# Fitting a helical minibinder to a conjugative transposon protein

A polar protein surface poses an awkward chemical problem: its charged and hydrogen-bonding groups are already well served by water, so a binder has to offer them something better. The site here, on a putative conjugative transposon protein from the Terrabacteria group, mixes such groups with aromatic rings across helices and loops. Every structure and binding effect described here is computed rather than measured.

Target sequence: MRRYLFDEHTIIANKTLAKEIGLNEALILQQINYWIEINKKTGKNFYEGRYWAYNSIRSWRENDFDYMSLDTVKRTFVKLEKQGYLISGNFNKDPRDKTKWYTIDEEKLFELYEKI

Starting binder, 93 residues: NKKKEEEEKARKAKEAADKAYLEAKALLDQAKALFAQGKPENKKEIQELLDKVEYKLDQIPRLYYEGQFTDPKAAERFEALKSQYLDVYYANQ

Predicted starting complex, target first:
Amino acid sequence: MRRYLFDEHTIIANKTLAKEIGLNEALILQQINYWIEINKKTGKNFYEGRYWAYNSIRSWRENDFDYMSLDTVKRTFVKLEKQGYLISGNFNKDPRDKTKWYTIDEEKLFELYEKI
Amino acid sequence: NKKKEEEEKARKAKEAADKAYLEAKALLDQAKALFAQGKPENKKEIQELLDKVEYKLDQIPRLYYEGQFTDPKAAERFEALKSQYLDVYYANQ
């Protein structure tokens, strides 16, 4: 039973954040932060004073959020942008490439935690 | 020890990225061959191949992130392949 319930692929969510903004929202922010922290270490994807992560929505779903439907992932990204926790951009070399780049508004997130 | 783990992780990630590149190129070549036939009935099959190309292309930057490595030559050819993908994608619309 331990193998089936508590394998090494367990998802960890910040309960305080999930309560305030939603479980899927918390999971997506946490995973985006993971990639941003890697990019900070390597000096990659630095634009407009911030470090960014980019993937297609399909790539985000297939690789990071395969326990969510594609539509759920799409809606969650849109919601996080509307709430102001994600900032979107486009730094693709080919202007025909519509892949969105994302970063976290750390000030917005800090403001949320000050109200808790 | 930690340095050895990082070097092995980078090597594995580079190998996986090189493989994904070759697979994406092979799929794109198939899509190009079908497109060159000029048959409107191939549009759906071409799009299915292009979807597979896109998925493979999306894996490559993740593997660079995961391996925490820089390879300017690989980055150049990735951008070139992505540009070729976009050429075929918009032509098939």

At the outset, the binder's helix 2 lies along the target from Arg58 to Trp35, while helix 3 faces a target loop carrying Asp94, Arg96 and Asp97. Each mutant is made from the best design so far, the current lead, and compared with it.

## Helix 2 and the loop beyond it

The predicted verdict on Thr70Gln is that binding holds steady. Binder Thr70 sits in the loop after helix 2 and only grazes target Lys44, so there may be little to lose. The mutant has no reliable pose, and the starting design remains the current lead.

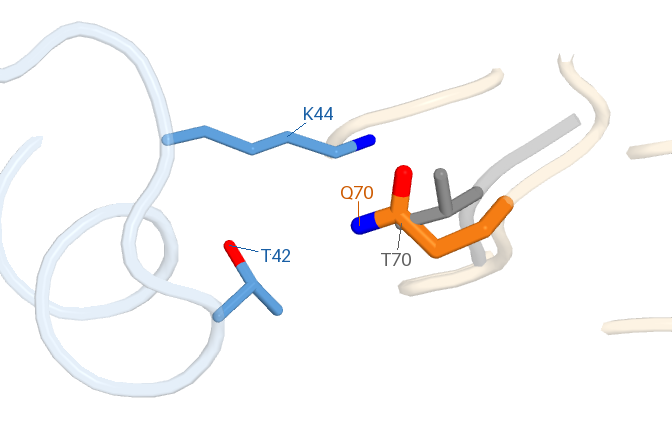
Thr70Gln near target Thr42 and Lys44, with the old side chain gray, the new one orange and target residues blue. In every panel, a dashed line is a polar contact in that particular model; the text counts only contacts that most of the models share.

For Arg62Gln, the model expects binding to fall. This helix 2 arginine rests against target Trp35, Asn55 and Asn63 and forms a salt bridge with Asp64. Glutamine cannot be placed with confidence, but it is shorter and neutral, which suggests that this arrangement depends on arginine's reach or charge.

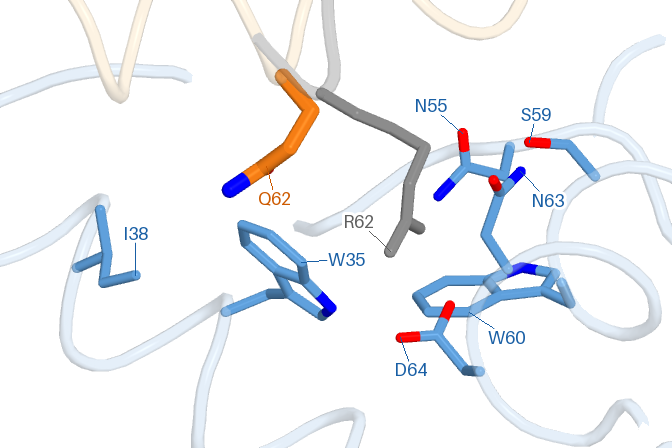
Arg62Gln laid onto the earlier design's pose, near target Trp35, Asn55, Asn63 and Asp64.

Asp58Glu should, by prediction, leave the binder on par with the current lead. Binder Asp58, also on helix 2, hydrogen-bonds to target Ser56 and touches Ser59. Glutamate keeps the carboxylate on a longer arm, which may be why it is tolerated, though its pose is uncertain. The aspartate stays.

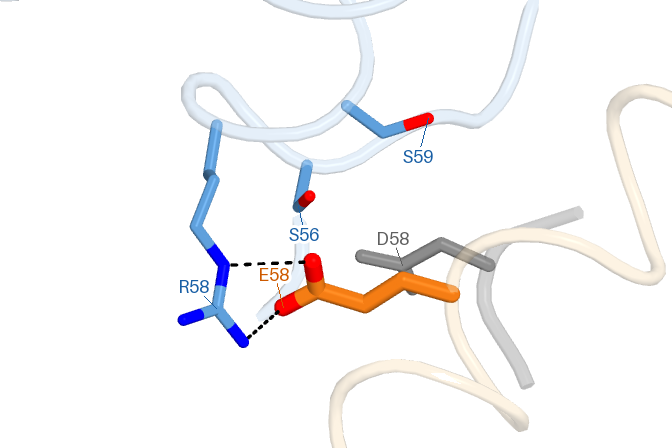
Asp58Glu beside target Ser56, Arg58 and Ser59.

Relative to the current lead, Arg62Asn is predicted to bind worse. No dependable pose emerges. Asparagine is shorter still than glutamine, and plausibly can neither cover target Trp35 nor replace the salt bridge to Asp64.

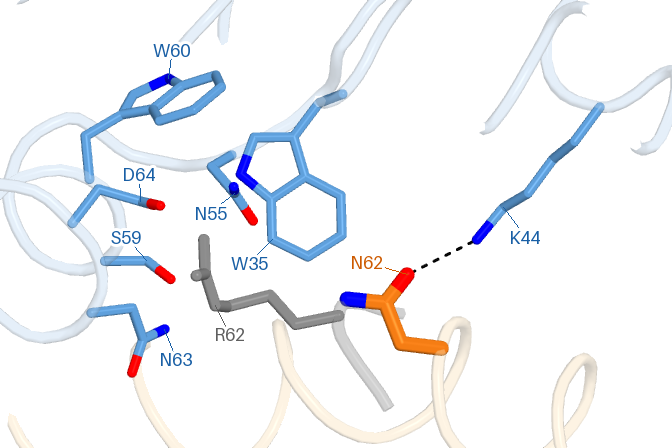
Arg62Asn among target Trp35, Asn55, Asn63 and Asp64.

## Helix 3 and the target's charged loop

From what the model says, Phe78Tyr likely has little effect on binding. The helix 3 phenylalanine only brushes target Tyr54, and without a trustworthy pose there is no sign that the added hydroxyl finds a partner. The edit is not kept.

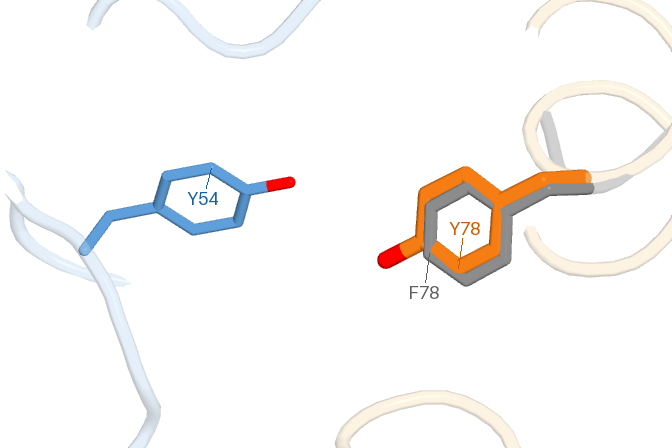
Phe78Tyr next to target Tyr54.

The computed verdict on Leu86Tyr is a large improvement, and this mutant becomes the current lead. Leucine and tyrosine both lie against target Asp94, Arg96 and Asp97, so the partners alone do not explain the gain. A flat ring with a polar tip probably suits this charged loop better than a branched hydrocarbon does.

Contacts elsewhere also adjust. Binder Tyr55 gains a hydrogen bond to target Glu62, and binder Asp58 trades packing on target Ser59 for a salt bridge and packing with Arg58. Binder Tyr90 loses its hydrogen bond to the backbone of target Arg96.

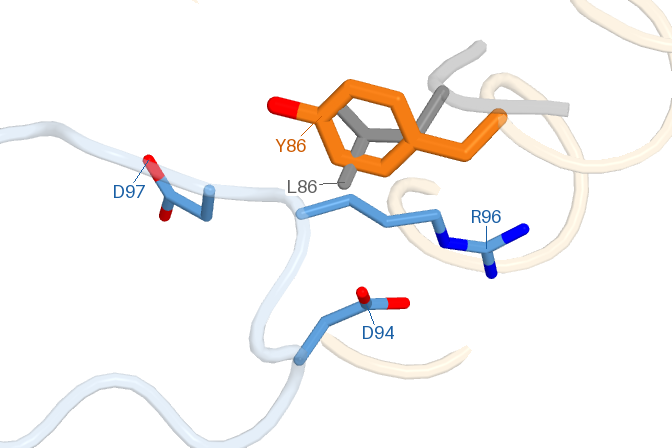
Leu86Tyr against target Asp94, Arg96 and Asp97.

## The middle of helix 2

For Arg62Gln, now on the Tyr86 background, the model expects binding to fall sharply. Here the arginine lies against target Trp35 and Asn63, hydrogen-bonds to the Asn63 backbone and pairs with Asp64. The mutant's pose is unresolved, and the new tyrosine evidently does not compensate.

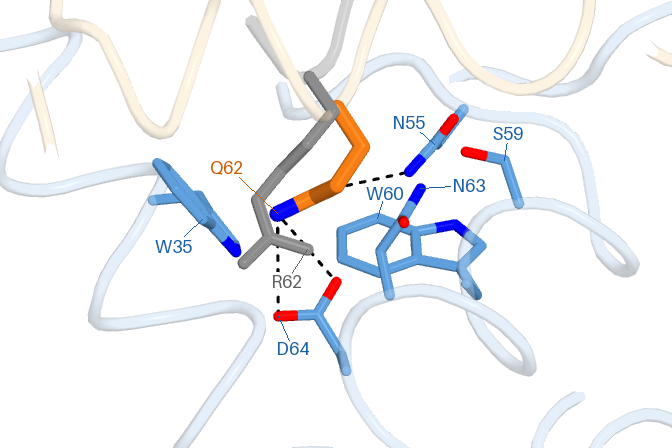
Arg62Gln near target Trp35, Asn63 and Asp64.

Tyr55Val is predicted to make the binder far inferior to the current lead. Binder Tyr55 both leans on target Glu62 and hydrogen-bonds to it. Valine has neither the reach nor the hydroxyl, a plausible cost in this arrangement, although the model cannot settle on a pose.

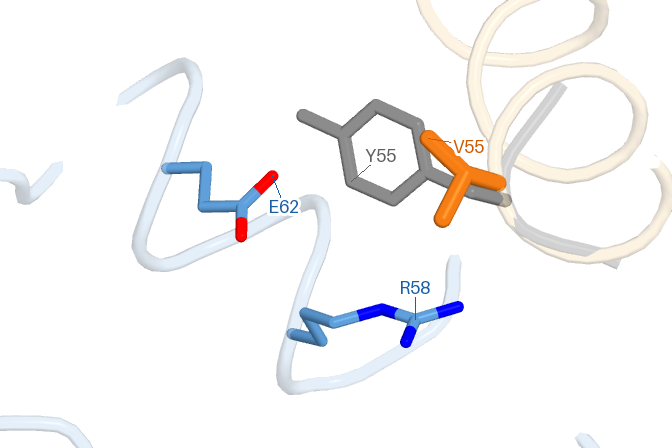
Tyr55Val laid onto the earlier design's pose, beside target Arg58 and Glu62.

## Helix 3 opposite the target's Arg96 and Asp97

Relative to the current lead, Lys82Ile is expected to bind much worse. Binder Lys82 hydrogen-bonds to target Tyr54 and lies against Asp97 in a salt bridge, linking separate loops. Isoleucine can make neither polar interaction, and the mutant has no convincing pose.

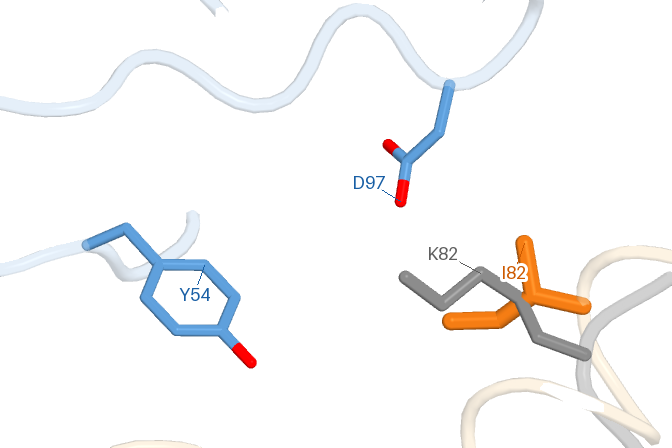
Lys82Ile by target Tyr54 and Asp97.

From what the model says, Tyr90Lys likely diminishes binding. The tyrosine, near the end of helix 3, rests on target Arg96, whereas lysine makes no lasting contact. An aromatic ring is a good companion for arginine, and another positive charge presumably is not.

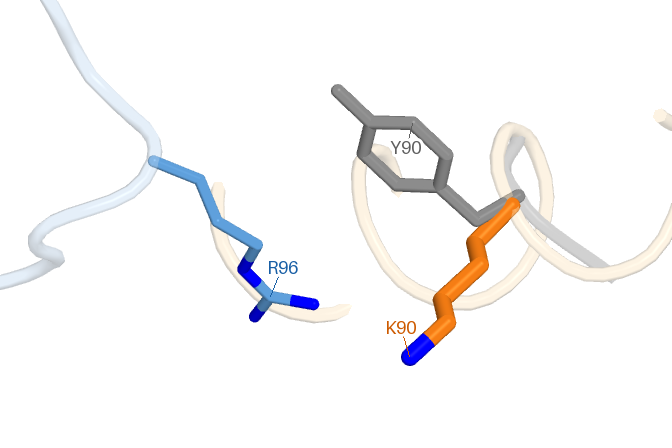
Tyr90Lys beside target Arg96.

The predicted verdict on Lys82Tyr is much worse binding. Its pose is uncertain, and although a hydroxyl can hydrogen-bond, it cannot form the salt bridge with target Asp97. Taken with isoleucine, this suggests that the position needs lysine's charge on a slender, flexible chain.

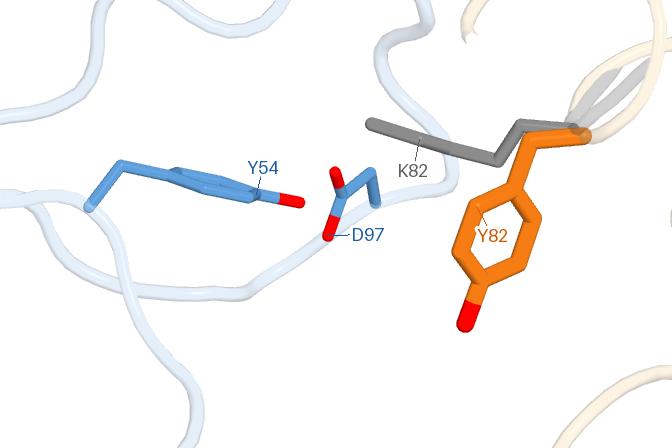
Lys82Tyr laid onto the earlier design's pose, by target Tyr54 and Asp97.

## Across the faces of helices 2 and 3

For Glu54His + Arg62Tyr + Tyr86Arg, the model expects binding to drop steeply. The edits remove the binder's salt bridges from Glu54 to target Arg58 and from Arg62 to target Asp64, along with the ring against the Arg96 loop. No credible pose results, and the blame cannot be divided among them.

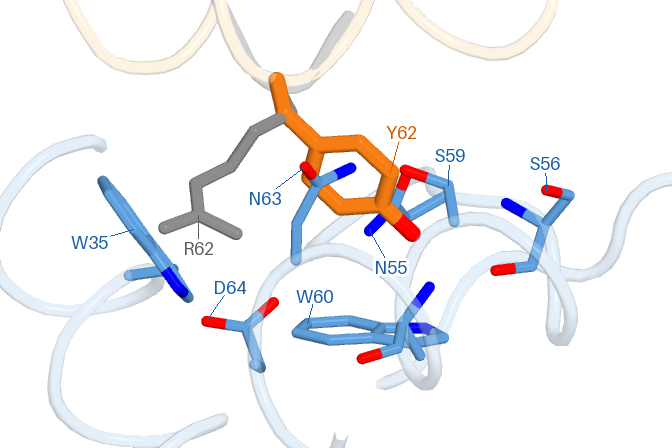
Arg62Tyr laid onto the earlier design's pose, near target Trp35, Asn63 and Asp64.

Tyr55Arg + Thr70Val + Tyr86Leu should, by prediction, leave the binder far inferior to the current lead. Binder Arg55 gives up the tyrosine's hold on target Glu62 and brings a like charge close to Arg58. Val70 loses the threonine's contact with target Thr42, and Leu86 touches the same loop residues but undoes the earlier favorable edit. Binder Asp58 also shifts its packing from target Arg58 to Ser59, and binder Tyr65 leaves target Ala53 and Tyr54. Repulsion and the lost ring are both plausible contributors.

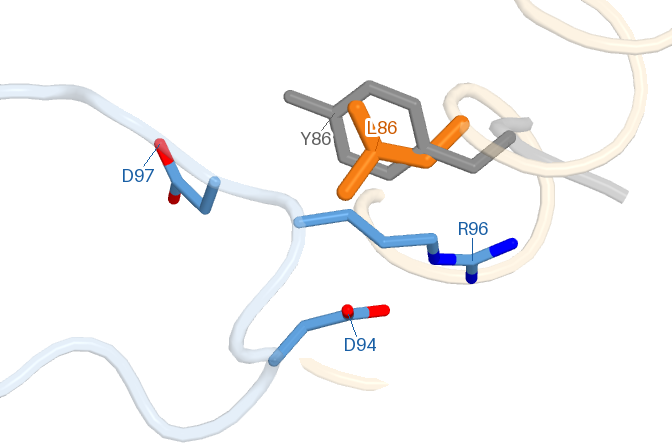
Tyr86Leu against target Asp94, Arg96 and Asp97.

Relative to the current lead, Tyr55Val + Gln59Lys + Arg62Gln is predicted to bind better, and it takes over as lead. The pose shifts. Binder Val55 now nestles against target Arg58 and Glu62, and Gln62 retains contact with Trp35 without the salt bridge to Asp64. Lys59 only skims target Trp35 and Asn63, where the glutamine hydrogen-bonded to Glu62 and Asn63.

Target Arg58 changes partners, releasing binder Glu54 and Asp58 and pairing with Asp51, while Glu54 hydrogen-bonds to target Ser56. Tyr55Val and Arg62Gln were each very costly alone, so the shifted seating probably changes what those positions need. Gln59Lys is not isolated, and the credit belongs to the combination.

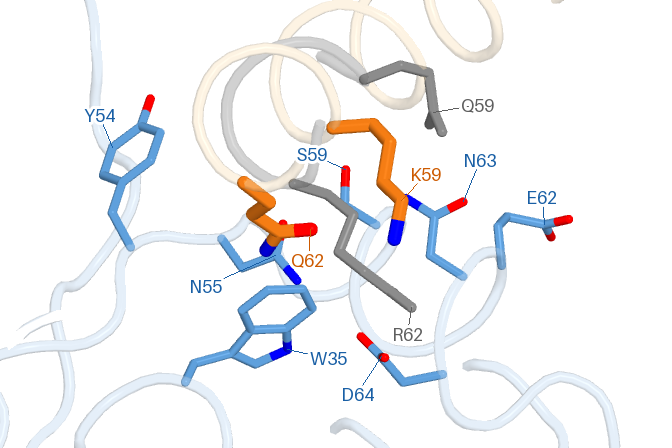
Arg62Gln and Gln59Lys near target Trp35, Glu62, Asn63 and Asp64.

From what the model says, Asp51Asn + Gln62Arg + Tyr86Phe likely weakens binding. Binder Asn51 still touches target Arg58 but loses the salt bridge. Phe86 stays against target Arg96 and Asp97 but lacks the hydrogen bond to Asp97 that tyrosine makes in the current lead. Binder Glu66 also comes off target Tyr34. Arg62 regains target Asp64 and Glu54 regains target Arg58, yet these restored salt bridges apparently do not offset the losses.

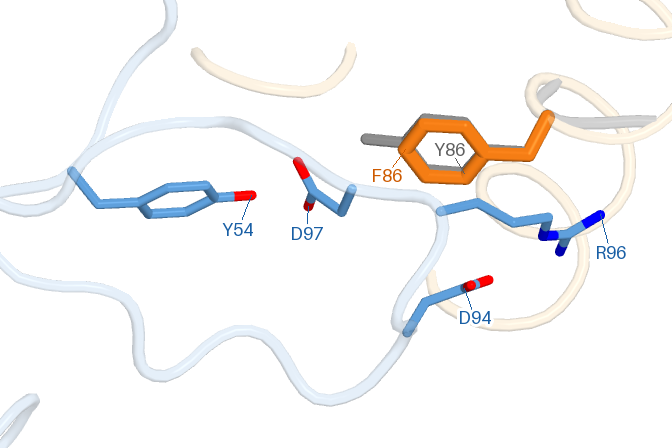
Tyr86Phe near target Asp94, Arg96 and Asp97.

The computed verdict on Lys59Ile + Lys82Tyr + Asp87Pro is far worse binding. Binder Lys59 has little contact to lose, but the other edits remove salt bridges to target Asp97 and Arg96, and proline may distort helix 3. The pose is unreliable. Lys82Tyr was damaging alone in an earlier background and could account for much of this.

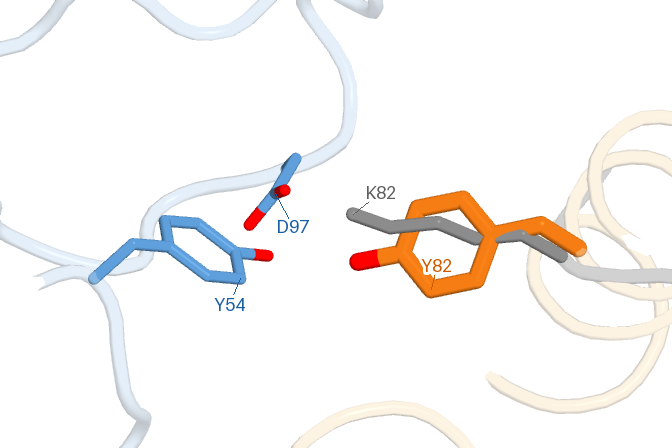
Lys82Tyr laid onto the earlier design's pose, beside target Tyr54 and Asp97.

## The end of helix 2

For Tyr65Ala, the model expects binding to rise, and the edit is carried forward. Binder Tyr65 leans on target Lys44, whereas alanine only just reaches Ile38. Binder Glu54 loses its hydrogen bond to target Ser56, and binder Glu66 its packing on target Ile38. These losses do not explain a gain. Possibly the smaller side chain lets the shifted helix settle more comfortably.

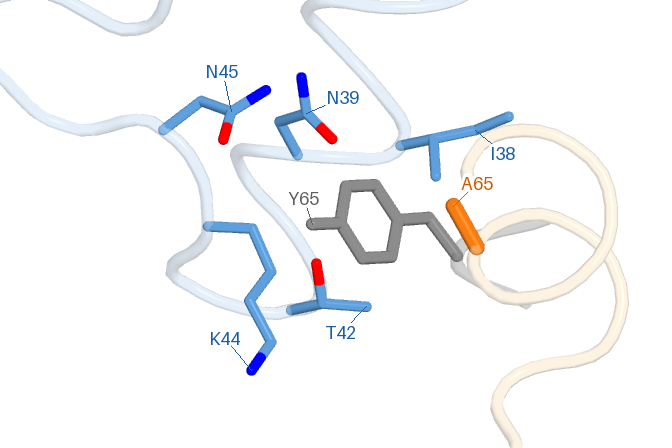
Tyr65Ala near target Ile38, Thr42 and Lys44.

## What the target asks of a binder

The best design carries Tyr55Val + Gln59Lys + Arg62Gln + Tyr65Ala + Leu86Tyr. It is predicted to bind far better than the start, with a confidently modelled interface.

Final binder: NKKKEEEEKARKAKEAADKAYLEAKALLDQAKALFAQGKPENKKEIQELLDKVEVKLDKIPQLYAEGQFTDPKAAERFEALKSQYYDVYYANQ

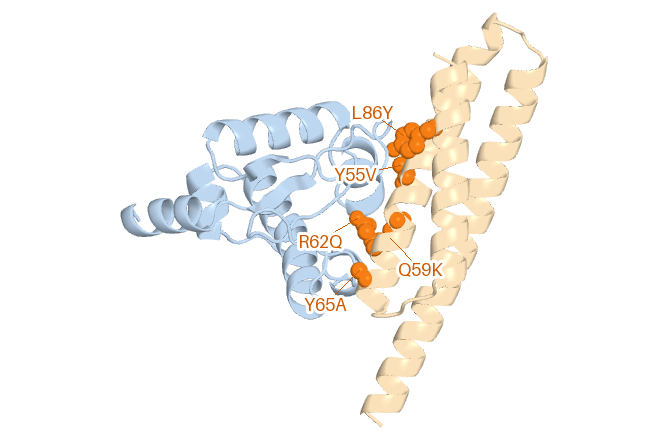
The whole final complex, with the target pale blue, the binder pale orange and side chains that differ from the start as orange spheres.

On helix 3, the predictions favor lysine at 82 to link target Tyr54 and Asp97, tyrosine at 86 to lie on the charged loop and hydrogen-bond to Asp97, and tyrosine at 90 against Arg96. Binder Ser83 and Asp87 give target Arg96 further polar partners.

On helix 2, the favored arrangement has an acid at 51 and a compact valine at 55 against target Arg58, with binder Asp58 hydrogen-bonding to target Ser56 and Ser59. Binder Gln62 and Glu66 rest on target Trp35 and hydrogen-bond to Asn55 and Tyr34 respectively, and position 65 does better small. These preferences depend on the pose: valine at 55 and glutamine at 62 are favored only together and with Lys59, while the original seating prefers tyrosine and arginine.

The predictions argue against uncharged bulk at 82, leucine at 86, lysine at 90 and, less certainly, a positive charge at 55 next to target Arg58.